Designing a nanobody against a helical face of a DUF1657 protein

An aspartate projects from a helix of the target, a DUF1657 domain-containing protein from Bacillales, placing a negative charge about a turn away from hydrophobic isoleucine, valine and leucine side chains. The starting nanobody meets it with threonine, lysine and arginine. All structures and changes in binding described here are computational predictions, not experimental observations.

Target sequence: MTVANQVKEALGTLISAQASLEQFTQKAQNEKTKQIYSNAAAEIKDIIVHLDNRLTTIEQEEPQYRNLEH

Starting nanobody: QVQLVESGGGLVQAGGSLRLSCTASGYTSDIATMAWYRQAPGKERELVAAIDLYGTPNYADSVKGRFTISRDNTKNTVSLQMDSLKPEDTAVYYCNAKVISLELRKRLDFWGQGTQVTVSS

Numbering is sequential along each chain and follows no antibody scheme. The aspartate is target D52, distinct from the binder's own D52 in CDR2. Each mutant is made from the working design, the best binder so far, and compared with it.

The S29V mutant is predicted to bind about as strongly as the starting nanobody. Neither serine nor valine at this CDR1 position keeps steady contact with the target. Nearby binder A32 comes to rest against target D52 without evident benefit, and serine stays.

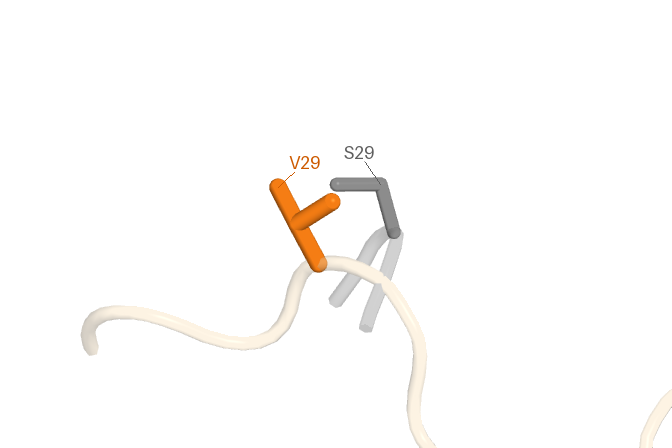
S29V has no target residue near enough to draw; close-ups show the old side chain in gray, the new in orange and target residues in blue. Each close-up shows one of several predicted models, with close polar atoms joined by dashes; a bond that most other predictions lack is treated as absent in the text.

T33I produces tighter predicted binding than the working design. The CDR1 threonine hydrogen-bonds to target D52, whereas isoleucine lies against both D52 and N53, suggesting that broader packing outweighs that polar bond. Elsewhere, binder D30 gains a salt bridge to target K45, binder D52 a hydrogen bond to target N53, and binder R45 a backbone hydrogen bond to target R66, while binder R107 loses its bridge to target E59. T33I is carried forward.

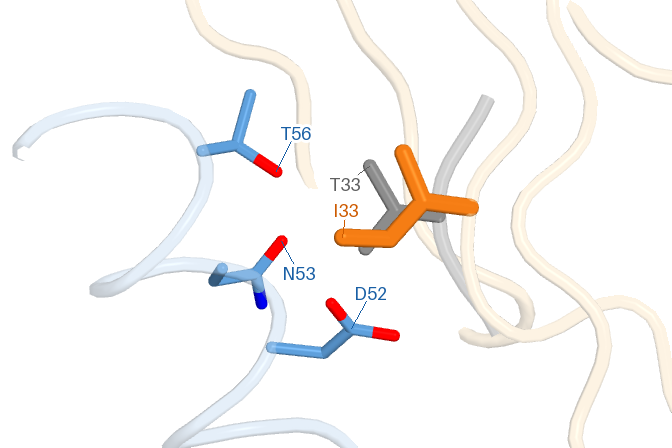
T33I is shown with target D52, N53 and T56.

Carrying K98N, the modelled complex appears about as stable as that of the working design. The CDR3 lysine reaches target D52 and T56, and the shorter asparagine retains only D52. The bond from binder R45 to target R66 also disappears. Neither these contacts nor the lysine's charge seems essential here, but the substitution is not adopted.

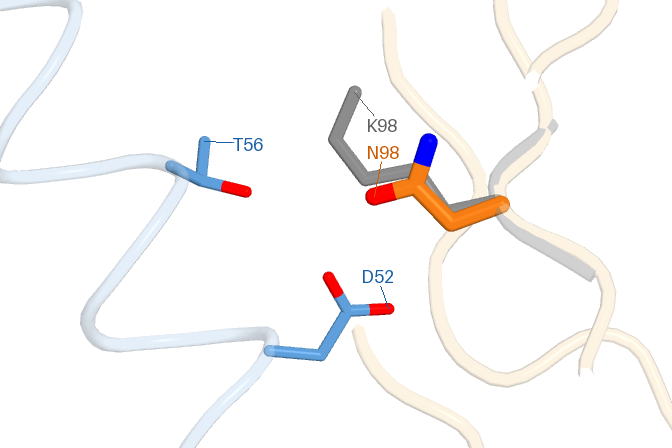
K98N is shown beside target D52 and T56.

For D52N/E103I, the prediction is far worse binding. Binder D52 sits against target V49 and hydrogen-bonds to N53, while E103 in CDR3 has no lasting contact. The mutant cannot be placed reliably on the target. Disturbance of the N53 bond is a plausible cause, although the two substitutions cannot be separated, and both are dropped.

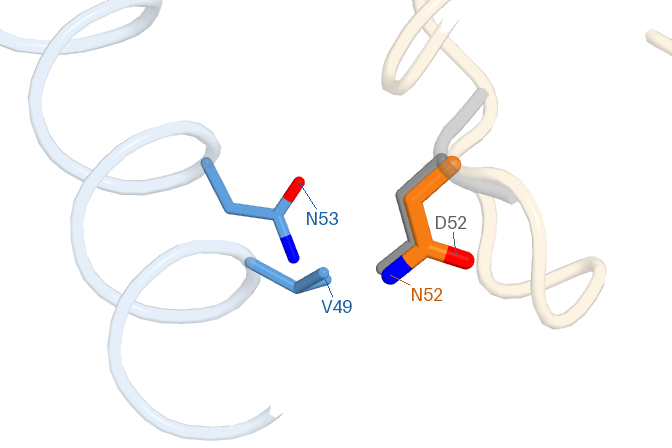
D52N is shown with target V49 and N53.

R105T/R107F is expected to make a far worse binder. In CDR3, R105 hydrogen-bonds to target S16, S20 and Q23, and R107 forms a salt bridge with target D52 while lying against L55. Threonine lacks arginine's reach and phenylalanine its charge, which may together explain why no dependable bound arrangement emerges. Both arginines stay.

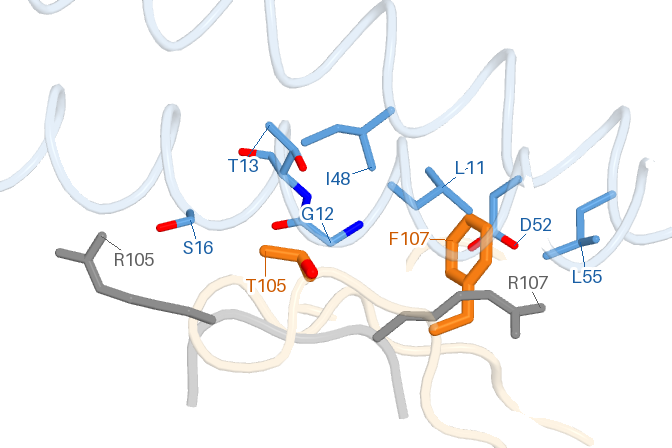
R105T/R107F is laid onto the earlier design's pose, with target residues including L11, S16, D52 and L55.

Judged against the working design, the R105A mutant's predicted hold is looser. Alanine only grazes target G12, I15 and S16, giving up arginine's hydrogen bonds, including that to the S16 backbone. Binder L102 also loses target A19, and binder K98 loses target D52. A restored bridge from binder R107 to target E59 apparently cannot compensate, so R105 is retained.

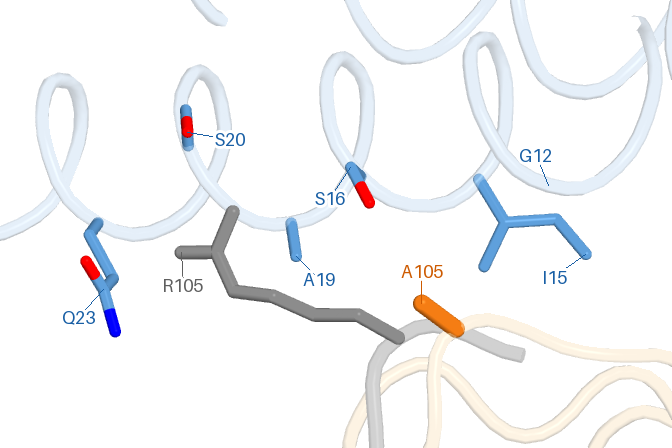
R105A is shown with target G12, I15, S16, A19, S20 and Q23.

The Y54N/L102F mutant is predicted to bind far less strongly. In the working design, CDR2 Y54 hydrogen-bonds to target D46 and covers V49, while CDR3 L102 rests on target Q18 and A19. The mutant's position is too uncertain to assign contacts. Removing one ring or accommodating the other could be responsible, and neither change is kept.

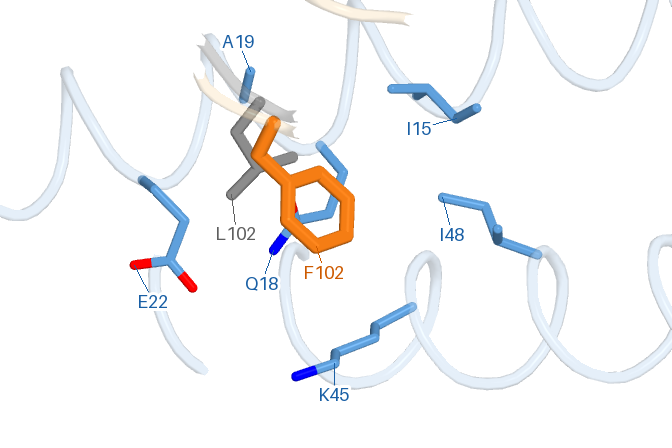
L102F is shown among target I15, Q18, A19, E22, K45 and I48.

L102V produces much looser computed binding. Valine still touches target Q18 and A19 and adds E22, so local contacts do not explain the size of the loss. Elsewhere, binder R105 loses a hydrogen bond to target S16, and binder K98 and R45 lose contacts with target D52 and R66, respectively. The shorter, beta-branched side chain may shift how CDR3 sits. Leucine remains.

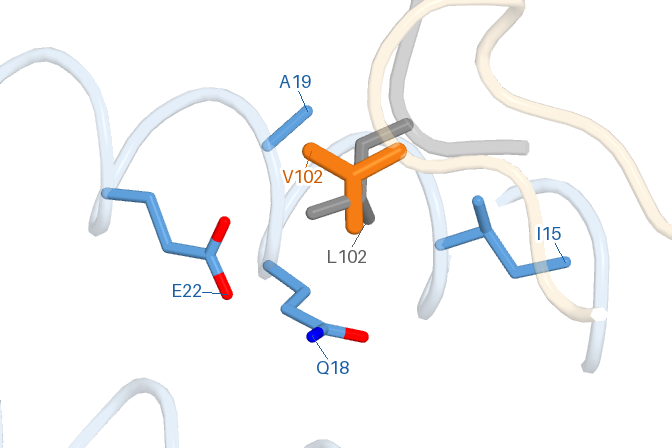
L102V is shown with target I15, Q18, A19 and E22.

With D52Q in the binder, the modelled complex appears far less stable. Aspartate fits against target V49 and N53, but the longer, neutral glutamine yields no trustworthy placement and is rejected. Together with the earlier mutant containing D52N, this suggests that a short carboxylate suits the position better than an amide.

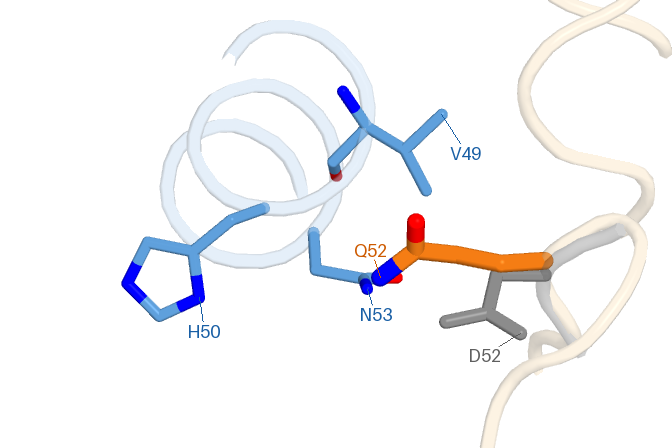
D52Q is laid onto the earlier design's pose beside target V49, H50 and N53.

For D30Y, the prediction is better binding. The CDR1 aspartate forms a salt bridge with target K45. Tyrosine gives up that pairing but stays against the lysine and extends to target Q18, which it both touches and hydrogen-bonds. Spanning these two helical segments probably offers more than the salt bridge does. D30Y joins T33I in the working design.

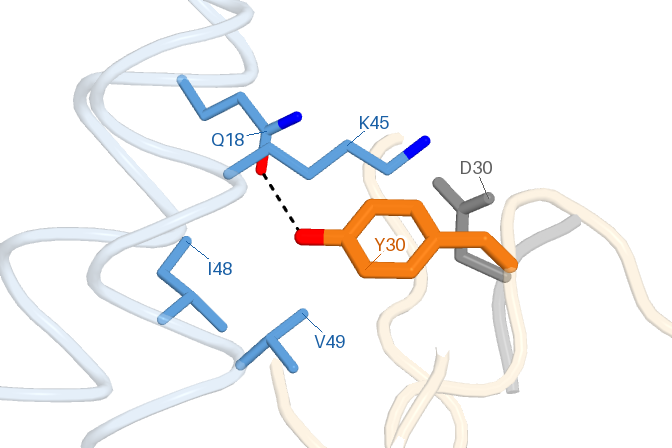
D30Y is shown with target Q18, K45, I48 and V49.

L102R is expected to make a much poorer binder. Arginine keeps target A19, loses Q18 and forms a salt bridge with E22, while binder R107 gains contacts with target L55 and E59. These gains do not account for the outcome. A long, charged side chain may simply fit badly where leucine packs, and the substitution is discarded.

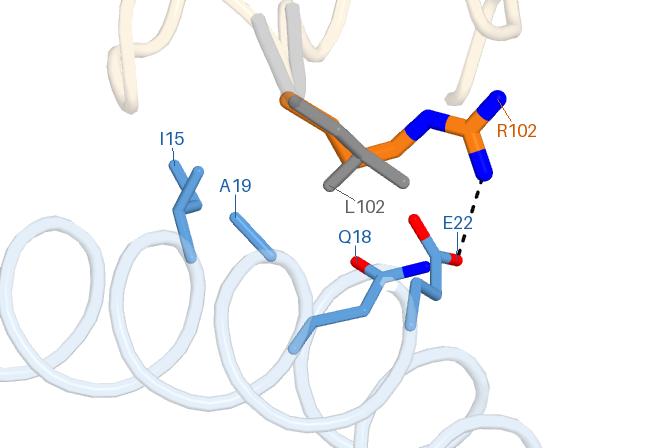
L102R is shown beside target I15, Q18, A19 and E22.

Relative to the working design, the A32T/L108F mutant's predicted hold is firmer. In CDR1, A32 only brushes target V49 and D52, whereas threonine packs against both and hydrogen-bonds to the aspartate, its methyl and hydroxyl suiting this mixed surface. Position 108 in CDR3 has no steady contact before or after, and binder N58 loses its hydrogen bond to target T57. Neither substitution is tested alone, so the gain belongs to the pair, and both are kept.

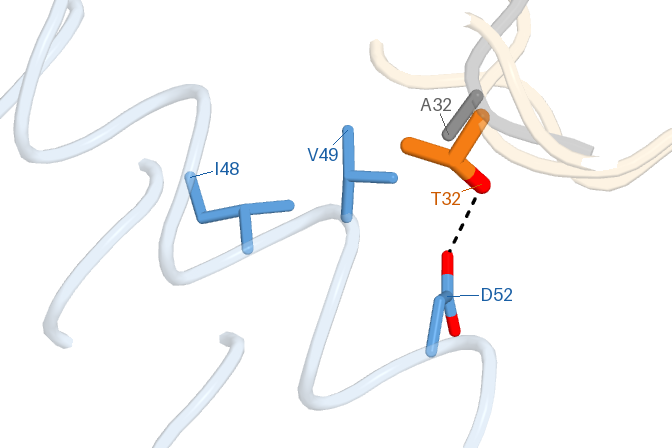
A32T is shown with target I48, V49 and D52.

The Y30H/L53I mutant is computed to bind much less strongly. Histidine loses the tyrosine's contacts with target Q18 and K45, while isoleucine in CDR2 touches target V49 as leucine does. Binder T32 also stops packing against target D52, although binder K98 gains target T56. The contacts point to a loosened CDR1, but a cost from L53I cannot be excluded. The pair is set aside.

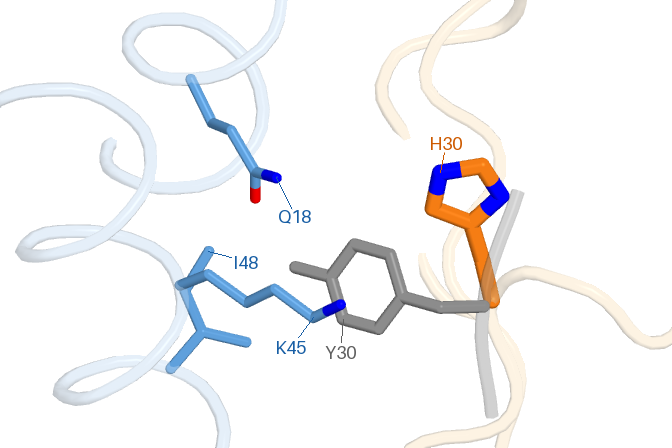
Y30H is shown with target Q18, K45 and I48.

Y54T produces far looser predicted binding. The working design's tyrosine lies across target D46 and V49, and with threonine no convincing complex forms. A hydroxyl on so short a side chain presumably cannot reach the same surface, and tyrosine stays.

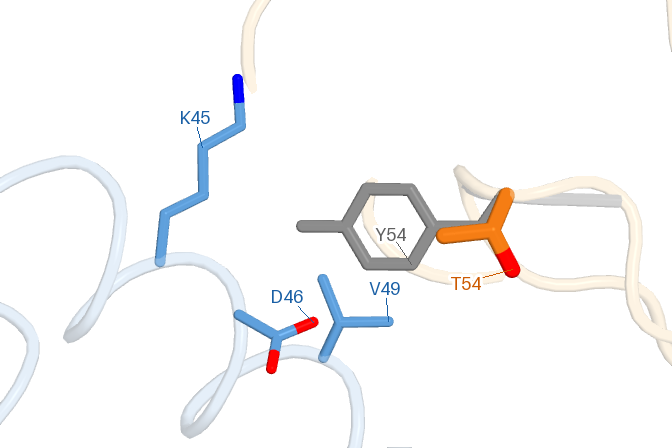
Y54T is laid onto the earlier design's pose near target K45, D46 and V49.

Carrying K98R/L102G, the modelled complex appears much less stable. By this stage binder K98 forms a salt bridge with target E59, and binder L102 contacts target Q18, A19 and E22. The mutant has no well-defined placement and is not adopted. Glycine removes the leucine's packing and adds flexibility, a likely cost given the other results at 102, though arginine may also contribute.

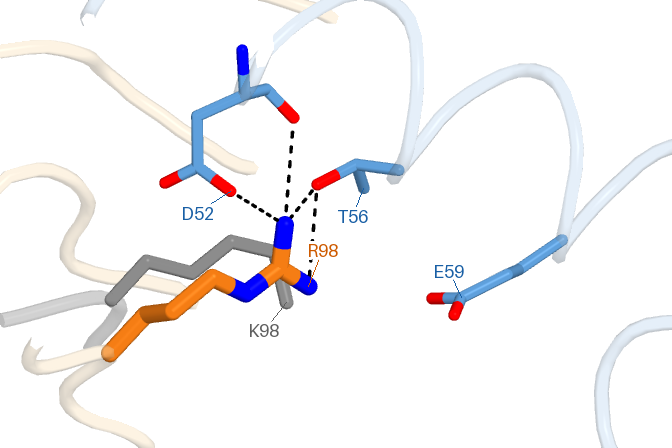
K98R is shown with target D52, T56 and E59.

Compared with the working design, the Y54F mutant's predicted hold is far looser. Phenylalanine preserves the ring that meets target D46 and V49, yet the binder can no longer be positioned with confidence. The hydroxyl therefore seems to matter. It bonds to target D46 in earlier designs, but the working design shows only packing there, so the contacts leave the loss partly unexplained. Tyrosine is kept.

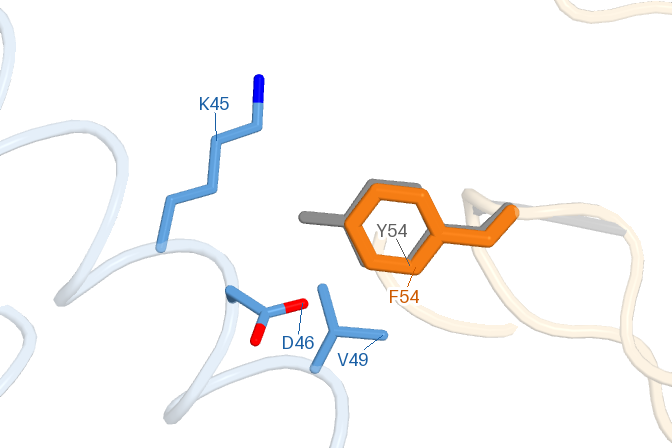
Y54F is laid onto the earlier design's pose beside target K45, D46 and V49.

The best design overall carries D30Y/A32T/T33I/L108F. Its interface is modelled with confidence, and it is predicted to bind far better than the starting nanobody.

Final sequence: QVQLVESGGGLVQAGGSLRLSCTASGYTSYITIMAWYRQAPGKERELVAAIDLYGTPNYADSVKGRFTISRDNTKNTVSLQMDSLKPEDTAVYYCNAKVISLELRKRFDFWGQGTQVTVSS

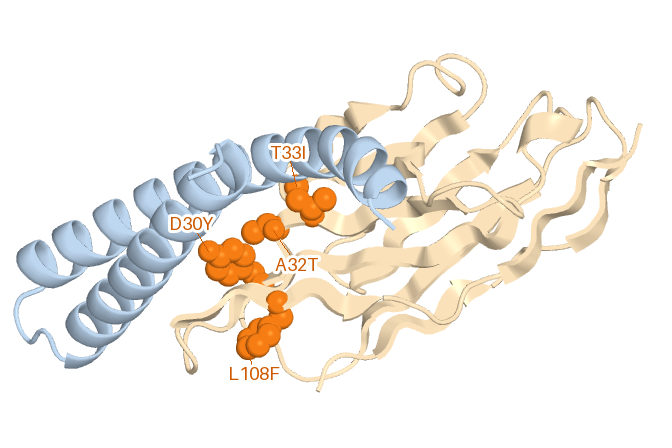
The final complex shows the target in pale blue and the binder in pale orange, with side chains that differ from the start as orange spheres.

The predictions favor a binder that surrounds target D52 with both packing and polar partners: a small hydroxyl-bearing residue at 32 (tested only alongside F108), a branched hydrophobic residue at 33 and an arginine at 107. In CDR2 they favor a short acid at 52 facing target N53 and a complete tyrosine at 54 over target D46 and V49. Along the other helical segment, they favor tyrosine at 30 reaching target Q18, leucine at 102 against target Q18 and A19, and arginine at 105 bonding to target S16, S20 and Q23.

Binder positions 29 and 98 tolerate valine and asparagine, respectively, without gain. The changes to avoid are shortening R105, replacing binder D52 with an amide, removing the ring or hydroxyl of Y54, and exchanging L102 for a smaller or positively charged residue, even one that offers a new salt bridge.